Biochemist: What are the sequences?

Structural biologist: The target is 2-amino-4-hydroxy-6-hydroxymethyldihydropteridine pyrophosphokinase from Calditrichota: MSSGLKVKPVYLALGSNVEPRREYLITAVQALEKLGQVTAVAPIYESPPYGYQDQGDFYNSACLFLTTLPPLELLVQLKQIEKALGRVPRVRWGPREIDLDIIFYDRMVLHSPDLTIPHADYIHRPFVLRPLADLAPEFVPPDQQEPLCCLAQRFSHDALRLVEKNWIAHGIKL

The starting design is a 70-residue minibinder: MEVKFKGLDPKKVKFIVNGKEYNFYEFMKKLALMAADPENADKEEFKAFLKLKEAWRKRYLKAKKEKEKQ

Predicted starting complex, target first:
């Protein structure tokens, strides 16, 4: 077998709406380094909560992530990080110390009970598209005809507020 | 394993595990690193960090909700 383990590029979305939002994002990125290599991190944006209005505003970002973990194994590991940093019970609109979502896994199209790739709703989420477009503006998602930069432009520039660039302390920058 | 926390606000809280003190960032970082690599984590320490985090989180969220009523 010429290699049973291939390194795959993964596009992850990150979110936090419980203070200290920035520190939860930083901690999550550091934990991701145990699962692969974080090669780029997007700026932090602030957005209103999606759906339920009685939550605090989110900090949202994204990262490019290289891993050898298959998608479902990666999902299990991401859920463990989320659980450790916060509480996982699914009150649909509760506080979220950290959300880690797989948006794209290479060019894969996957539909399973536990995981849909590309993410089922990313195309409607400016707080996902904008950070990803910052990281990979020319990437054309496998379910789309246009690159991320064009997809993100479909939303008003007022949908998000830029909070911070270069929030990770060393070699991972835009 | 002996665990406690002093304070509640993430900017001021101190977590104490076996006499060692952690600020919020140090504590959550160590917890997240153990969660991301549990096979190399000290199992008793990981359980202690999880229990302490849940105890703090429960009180913190309750206190936030009580302030919102004021």
């Amino acid at each position: 077998m010429s290699s049973g383990l291939k390194v795959k590029p993964v596009y992850l979305a990150l979110g936090s709406n419980v203070e200290p939002r920035r520190e939860y994002l930083i901690t999550a990125v550091q934990a991701l380094e145990k699962l692969g290599q974080v090669t780029a991190v997007a700026p932090i944006y602030e957005s209103p909560p999606y759906g339920y209005q009685d939550q605090g505003d989110f900090y949202n970002s994204a990262c490019l992530f290289l891993t050898t973990l298959p998608p479902l194994e990666l999902l299990v590991q991401l859920k463990q990080i989320e659980k450790a940093l916060g509480r996982v019970p699914r009150v649909r609109w509760g506080p979220r110390e950290i959300d880690l979502d797989i948006i794209f896994y290479d060019r894969m199209v996957l539909h399973s009970p536990d995981l849909t790739i590309p993410h089922a709703d990313y195309i409607h989420r400016p707080f996902v598209l904008r950070p990803l477009a910052d990281l990979a503006p020319e990437f054309v998602p496998p379910d789309q005809q246009e690159p991320l930069c064009c997809l993100a432009q479909r939303f008003s520039h007022d949908a998000l507020r830029l909070v911070e660039k270069n929030w990770i302390a060393h070699g991972i920058k835009l | 394993m002996e665990v406690k926390f002093k304070g509640l606000d993430p900017k001021k809280v101190k977590f104490i595990v076996n006499g060692k003190e952690y600020n919020f960032y140090e504590f959550m970082k160590k917890l997240a690193l153990m969660a991301a690599d549990p096979e190399n984590a000290d199992k008793e320490e990981f359980k202690a960090f999880l229990k302490l985090k849940e105890a703090w989180r429960k009180r913190y969220l309750k206190a936030k909700k009580e302030k919102e009523k004021q």

Biochemist: And the site?

Structural biologist: The binder's first helix lies against two helical stretches of the target, around Ile26 to Lys34 and Ile81 to Leu85. Its second helix reaches the target's loop residues Gly86, Arg87 and Glu97. All structures and outcomes here are model predictions, not measurements. Each round mutates the template, meaning the best binder so far.

Biochemist: Does A32V give better affinity than the starting design has?

Structural biologist: No, predicted affinity is far poorer. In the first helix, valine rests on target Leu85 as alanine does, but the binder shifts and loses its contacts with target Gln30. There is probably too little room for a branched side chain.

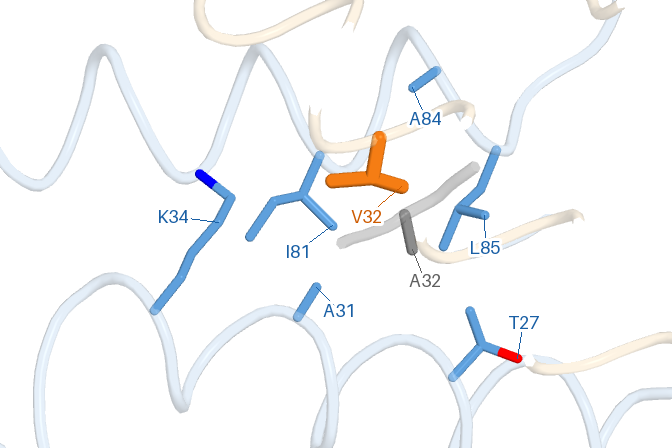
A32V near target Ala31, Ile81 and Leu85, with the old side chain gray, the new one orange and target residues blue. Each close-up shows one of several predicted models, with close polar atoms joined by dashes; a bond that most other predictions lack is treated as absent in the text.

Biochemist: Does Y25I make the binder stickier?

Structural biologist: No, it is predicted to be less sticky. This first-helix tyrosine lies against target Ile26 and hydrogen-bonds to target Gln30. Isoleucine trades both for contact with target Glu23, perhaps because it lacks the reach.

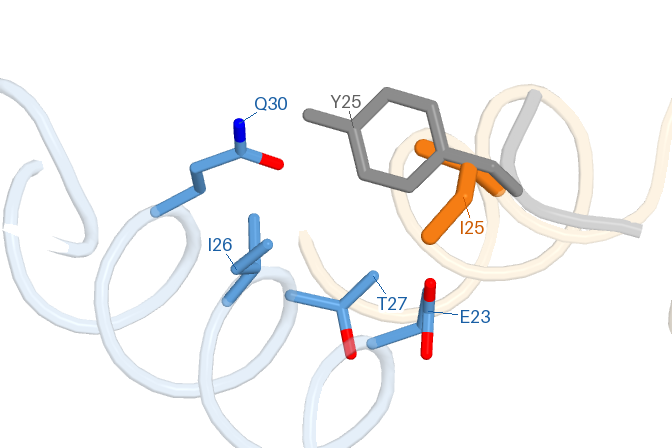
Y25I with target Glu23, Ile26, Thr27 and Gln30.

Biochemist: Would you expect K53V to loosen the hold?

Structural biologist: Yes, greatly, in the model. From the second helix, Lys53 hydrogen-bonds to the target backbone at Lys83, Ala84 and Gly86, and leans on target Leu85. Valine's side chain cannot donate hydrogen bonds, and no reliable binding arrangement emerges.

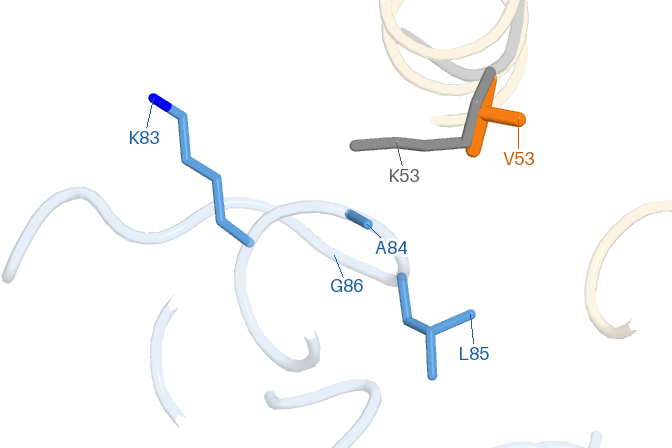
K53V laid onto the template's pose, beside target Lys83, Ala84, Leu85 and Gly86.

Biochemist: A colleague thinks K53I binds more poorly than the template. Is that true?

Structural biologist: Yes, far more poorly by prediction, again without a dependable placement. Extra hydrocarbon apparently cannot replace lysine's amino group, which suits the backbone carbonyls exposed where a target helix ends.

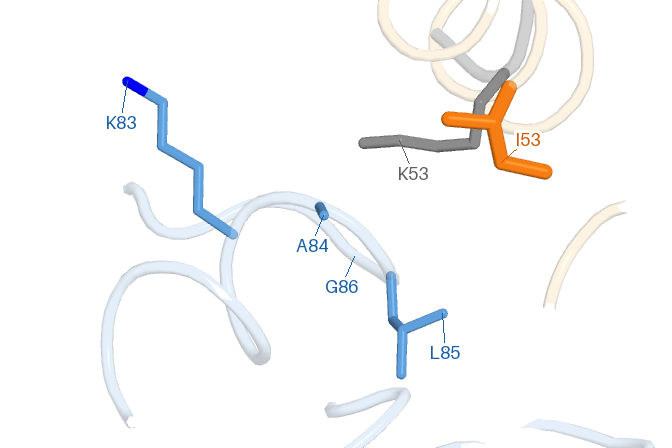
K53I superimposed on the template's pose, with target residues Lys83 through Gly86.

Biochemist: Does A32L improve affinity?

Structural biologist: No, computed affinity falls sharply. Where alanine fits against target Leu85, leucine leaves the binder's position uncertain. Together with valine, that suggests a tight space.

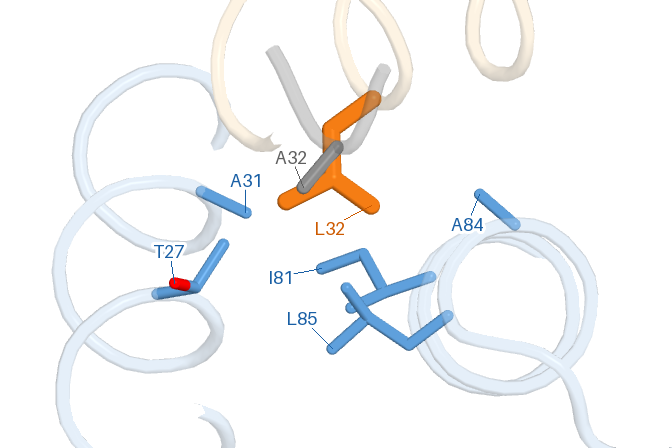
A32L among target Thr27, Ala31, Ile81, Ala84 and Leu85.

Biochemist: Is A36W/E54S/K64M stickier?

Structural biologist: No, it is modelled as much less sticky, with no convincing docking. Ala36, at the end of the first helix, sits against target Ala31, Lys34 and Ile81. In the second helix, Glu54 only grazes target Gly86, and Lys64 target Val18. Tryptophan may be too bulky, but the three effects cannot be separated.

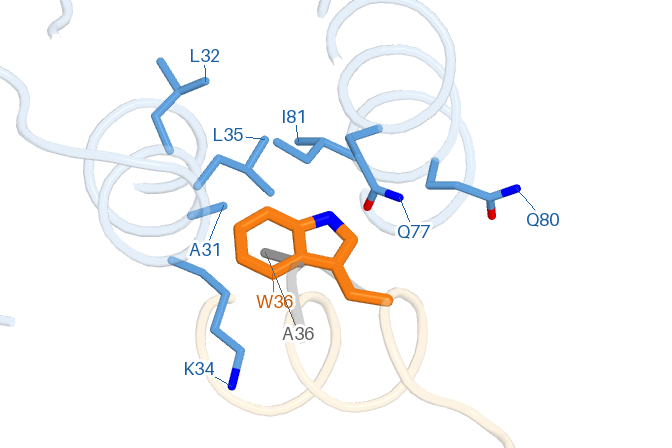
A36W with target Ala31, Lys34, Leu35 and Ile81.

Biochemist: Would A36I loosen the hold?

Structural biologist: No, it is predicted to tighten it, so this becomes the template. Isoleucine keeps target Ile81, exchanges target Ala31 and Lys34 for Leu35, and adds a backbone hydrogen bond to target Gln77. It probably fills a hydrophobic recess better than alanine. Binder Phe24 also moves onto target Glu23 and Thr27, while binder Tyr25 loses its hydrogen bond to target Gln30, so that bond seems dispensable.

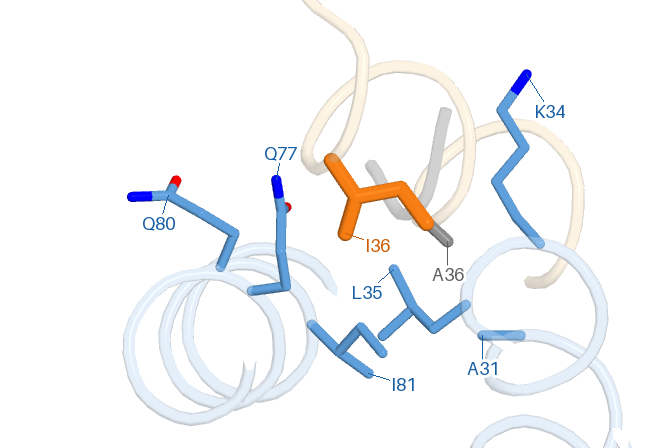
A36I with target Leu35, Gln77 and Ile81.

Biochemist: Is my colleague right that K30E binds more poorly than this template?

Structural biologist: Yes, predicted binding is weaker. Neither lysine nor glutamate at this first-helix position keeps steady contact with the target. Binder Ile36 loses its backbone bond to target Gln77, but the contacts do not reveal why reversing the charge does that.

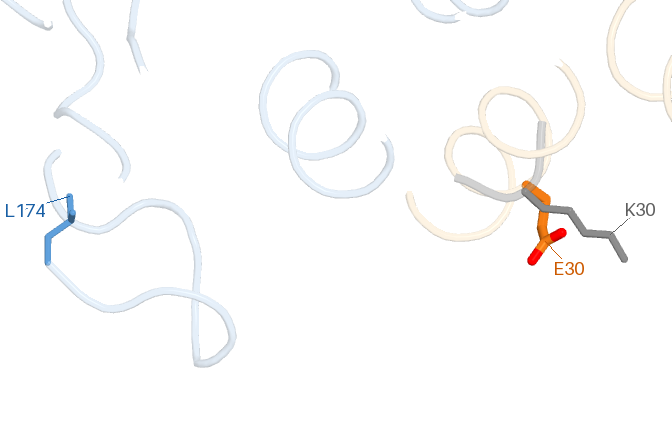
K30E with target Leu174.

Biochemist: Does K53E give better affinity?

Structural biologist: No, predicted affinity is much poorer, and the binder has no trustworthy placement. The template's Lys53 bonds to the target backbone at Ala84 and Gly86. Glutamate is polar but cannot donate to carbonyls, so all three replacements point to the need for a donor.

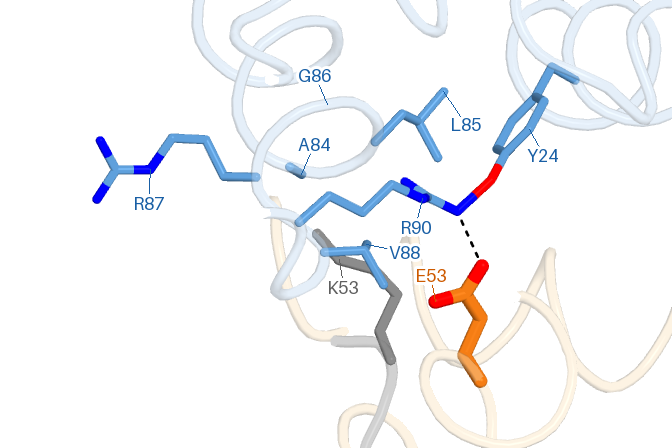
K53E near target Ala84, Leu85, Gly86 and Arg87.

Biochemist: Does Y60W make it stickier?

Structural biologist: No, less sticky in the model. Tyr60, in the second helix, covers the target loop at Glu19 and Pro20. Tryptophan keeps Glu19 and hydrogen-bonds to its backbone, but loses Pro20, while binder Phe24 and Tyr25 leave target Thr27. The new bond apparently does not repay the lost packing.

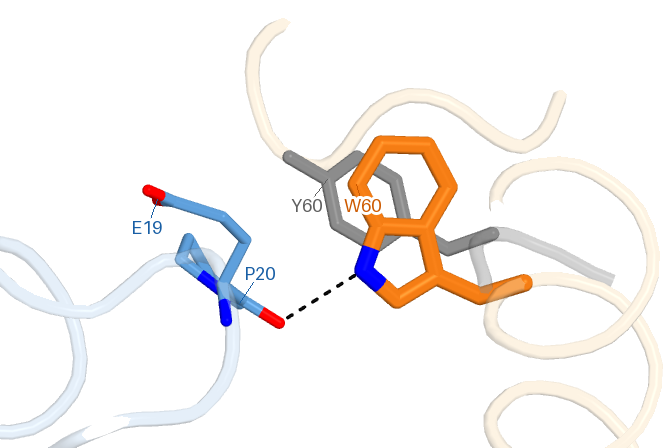
Y60W beside target Glu19 and Pro20.

Biochemist: Would you expect L31F to weaken the grip?

Structural biologist: Yes, the prediction is a large loss. Leu31, in the first helix, rests on target Ala84, and with phenylalanine the model cannot place the binder confidently. The rigid ring may crowd this close approach.

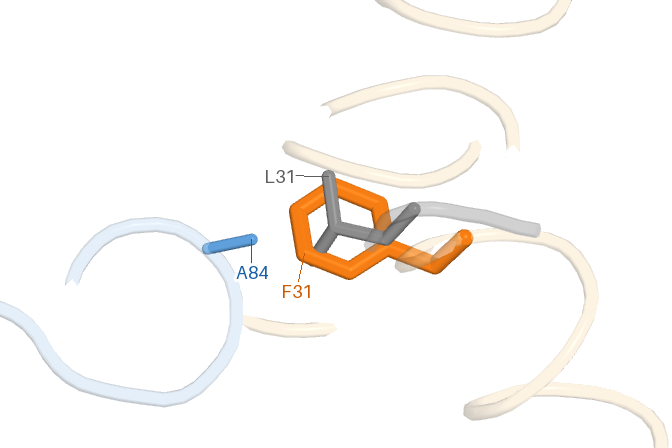
L31F beside target Ala84.

Biochemist: My colleague suspects Y60L binds more poorly. Do you agree?

Structural biologist: Yes, predicted binding is far weaker. Leucine loses target Glu19 and Pro20 and finds no lasting replacement, and binder Leu61 leaves target Val18. Tyrosine's flat ring seems the best fit of the three for this loop.

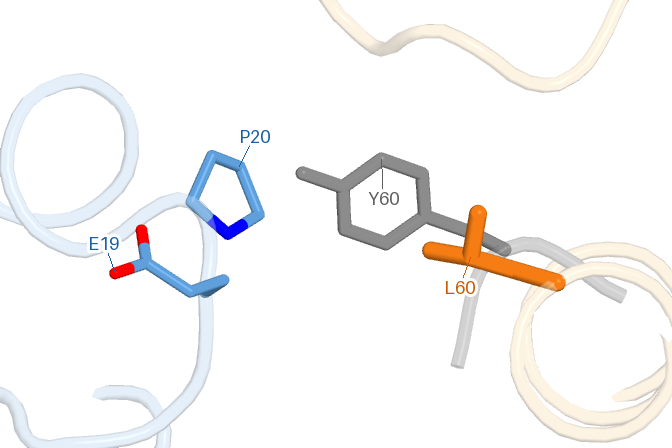
Y60L with target Glu19 and Pro20.

Biochemist: Does R57E raise affinity above the template's?

Structural biologist: No, computed affinity is poorer. Arg57, in the second helix, forms a salt bridge with target Glu97 but lies near the positive target Arg87. Glutamate pairs with Arg87 and hydrogen-bonds to target Tyr24, but now faces the negative Glu97. Either charge probably meets some repulsion, and the first helix also loses contacts with target Thr27 and Gln30.

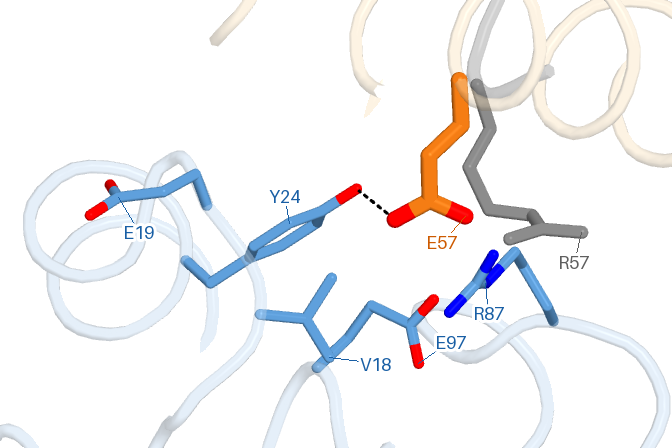
R57E with target Tyr24, Arg87 and Glu97.

Biochemist: Is R57Q stickier?

Structural biologist: Yes, it is predicted to be stickier and is carried forward. Glutamine leaves the target's charged pair, lies against target Tyr24, and hydrogen-bonds to both that residue and the backbone of target Glu19. Binder Lys53 exchanges its backbone bond to target Ala84 for one to Leu85. A neutral amide, able to donate and accept, plausibly gains polar contacts without repulsion.

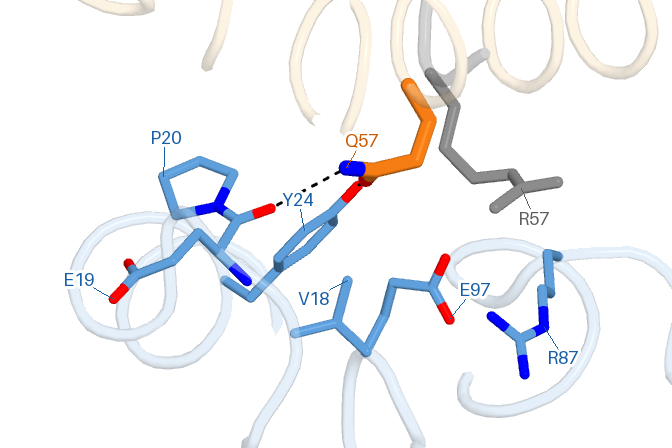
R57Q with target Glu19, Tyr24, Arg87 and Glu97.

Biochemist: Would L50I loosen the hold?

Structural biologist: No, the modelled hold is about unchanged, and the template stays. Leucine in the second helix touches target Ala84, whereas isoleucine has no steady partner. That contact seems to contribute little.

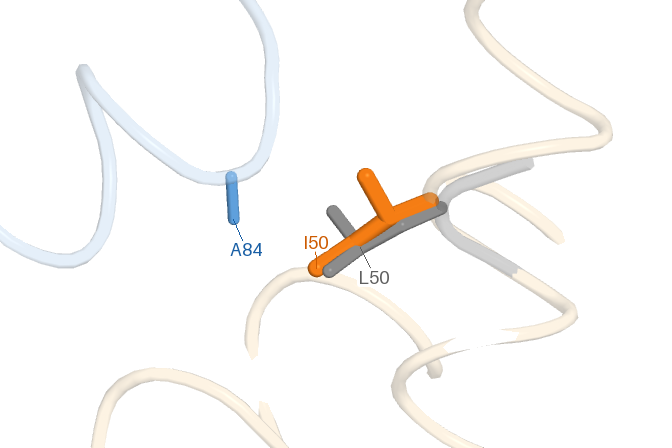
L50I near target Ala84.

Biochemist: Is it true, as my colleague thinks, that Y25M/L50R/K64L binds more poorly?

Structural biologist: No, it is predicted to bind more strongly and becomes the template. Met25 keeps tyrosine's contacts with target Glu23 and Ile26 and adds Thr27, perhaps through a flexible reach that isoleucine lacks. Arg50 rests on target Ala84 and Leu64 on target Glu19, as their predecessors do. Binder Phe46 also gains target Ala84, and binder Lys29 regains target Gln30. No single mutation can be given the credit.

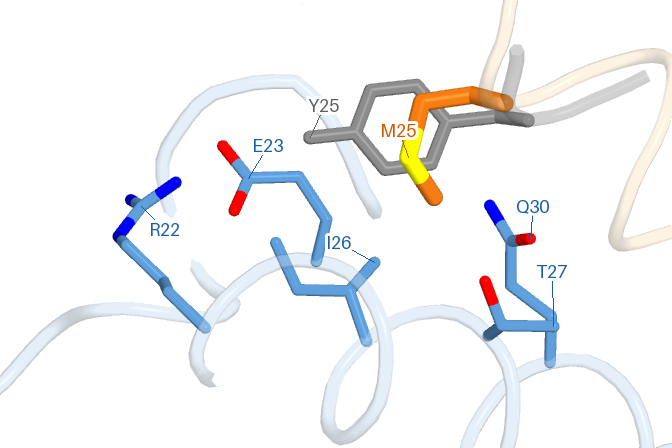
Y25M with target Glu23, Ile26, Thr27 and Gln30.

Biochemist: Does P10I give better affinity?

Structural biologist: No, predicted affinity is about equal, so proline stays. In this binder loop, isoleucine keeps the contact with target Pro20 and adds target Glu23. Binder Ile36 gains target Ala31, but binder Phe24 loses target Tyr24, and the changes may cancel.

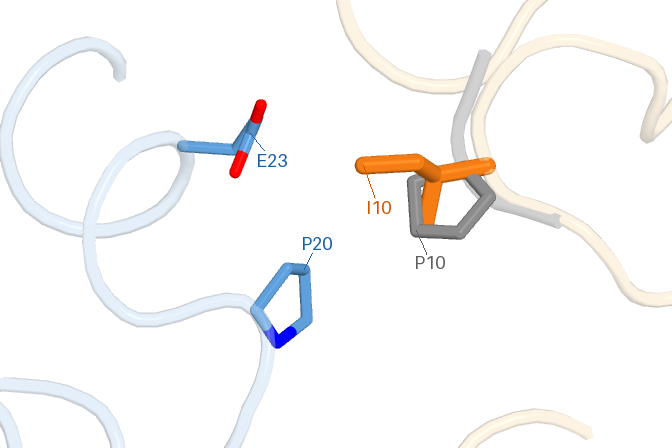
P10I beside target Pro20 and Glu23.

Biochemist: Which design is best overall?

Structural biologist: Y25M/A36I/L50R/R57Q/K64L, with a confidently modelled interface and far better predicted binding than the start. Its sequence is: MEVKFKGLDPKKVKFIVNGKEYNFMEFMKKLALMAIDPENADKEEFKAFRKLKEAWQKRYLKALKEKEKQ

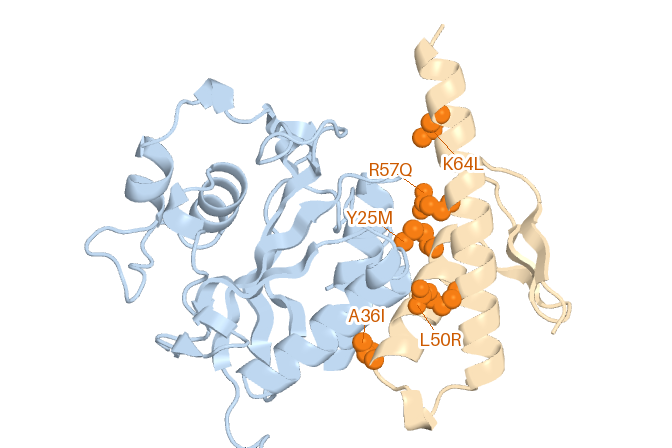
The final complex, with the target pale blue, the binder pale orange and side chains that differ from the start as orange spheres.

Biochemist: What does this target want from a binder?

Structural biologist: Along the binder's first helix, the predictions favor closely fitted hydrophobic side chains: alanine at 32 against target Leu85, leucine at 31 against target Ala84, and isoleucine at 36 against target Leu35 and Ile81. Binder Phe24 and Met28 extend that surface over target Tyr24. Methionine suits position 25, though its support comes only from a combined change.

In the second helix, they favor lysine at 53, which in the final design bonds to the backbone of target Leu85 and forms a salt bridge with target Glu97. They also favor neutral glutamine at 57, bonding to target Glu19 and Tyr24, and tyrosine at 60 over target Glu19 and Pro20. Binder positions 10 and 50 appear more tolerant.

They argue against more bulk at binder positions 31 and 32, losing the donor at 53, a charge at 57, leucine or tryptophan at 60, isoleucine at 25 and glutamate at 30. An added hydrogen bond or salt bridge is no guarantee of stronger predicted binding when packing is lost elsewhere.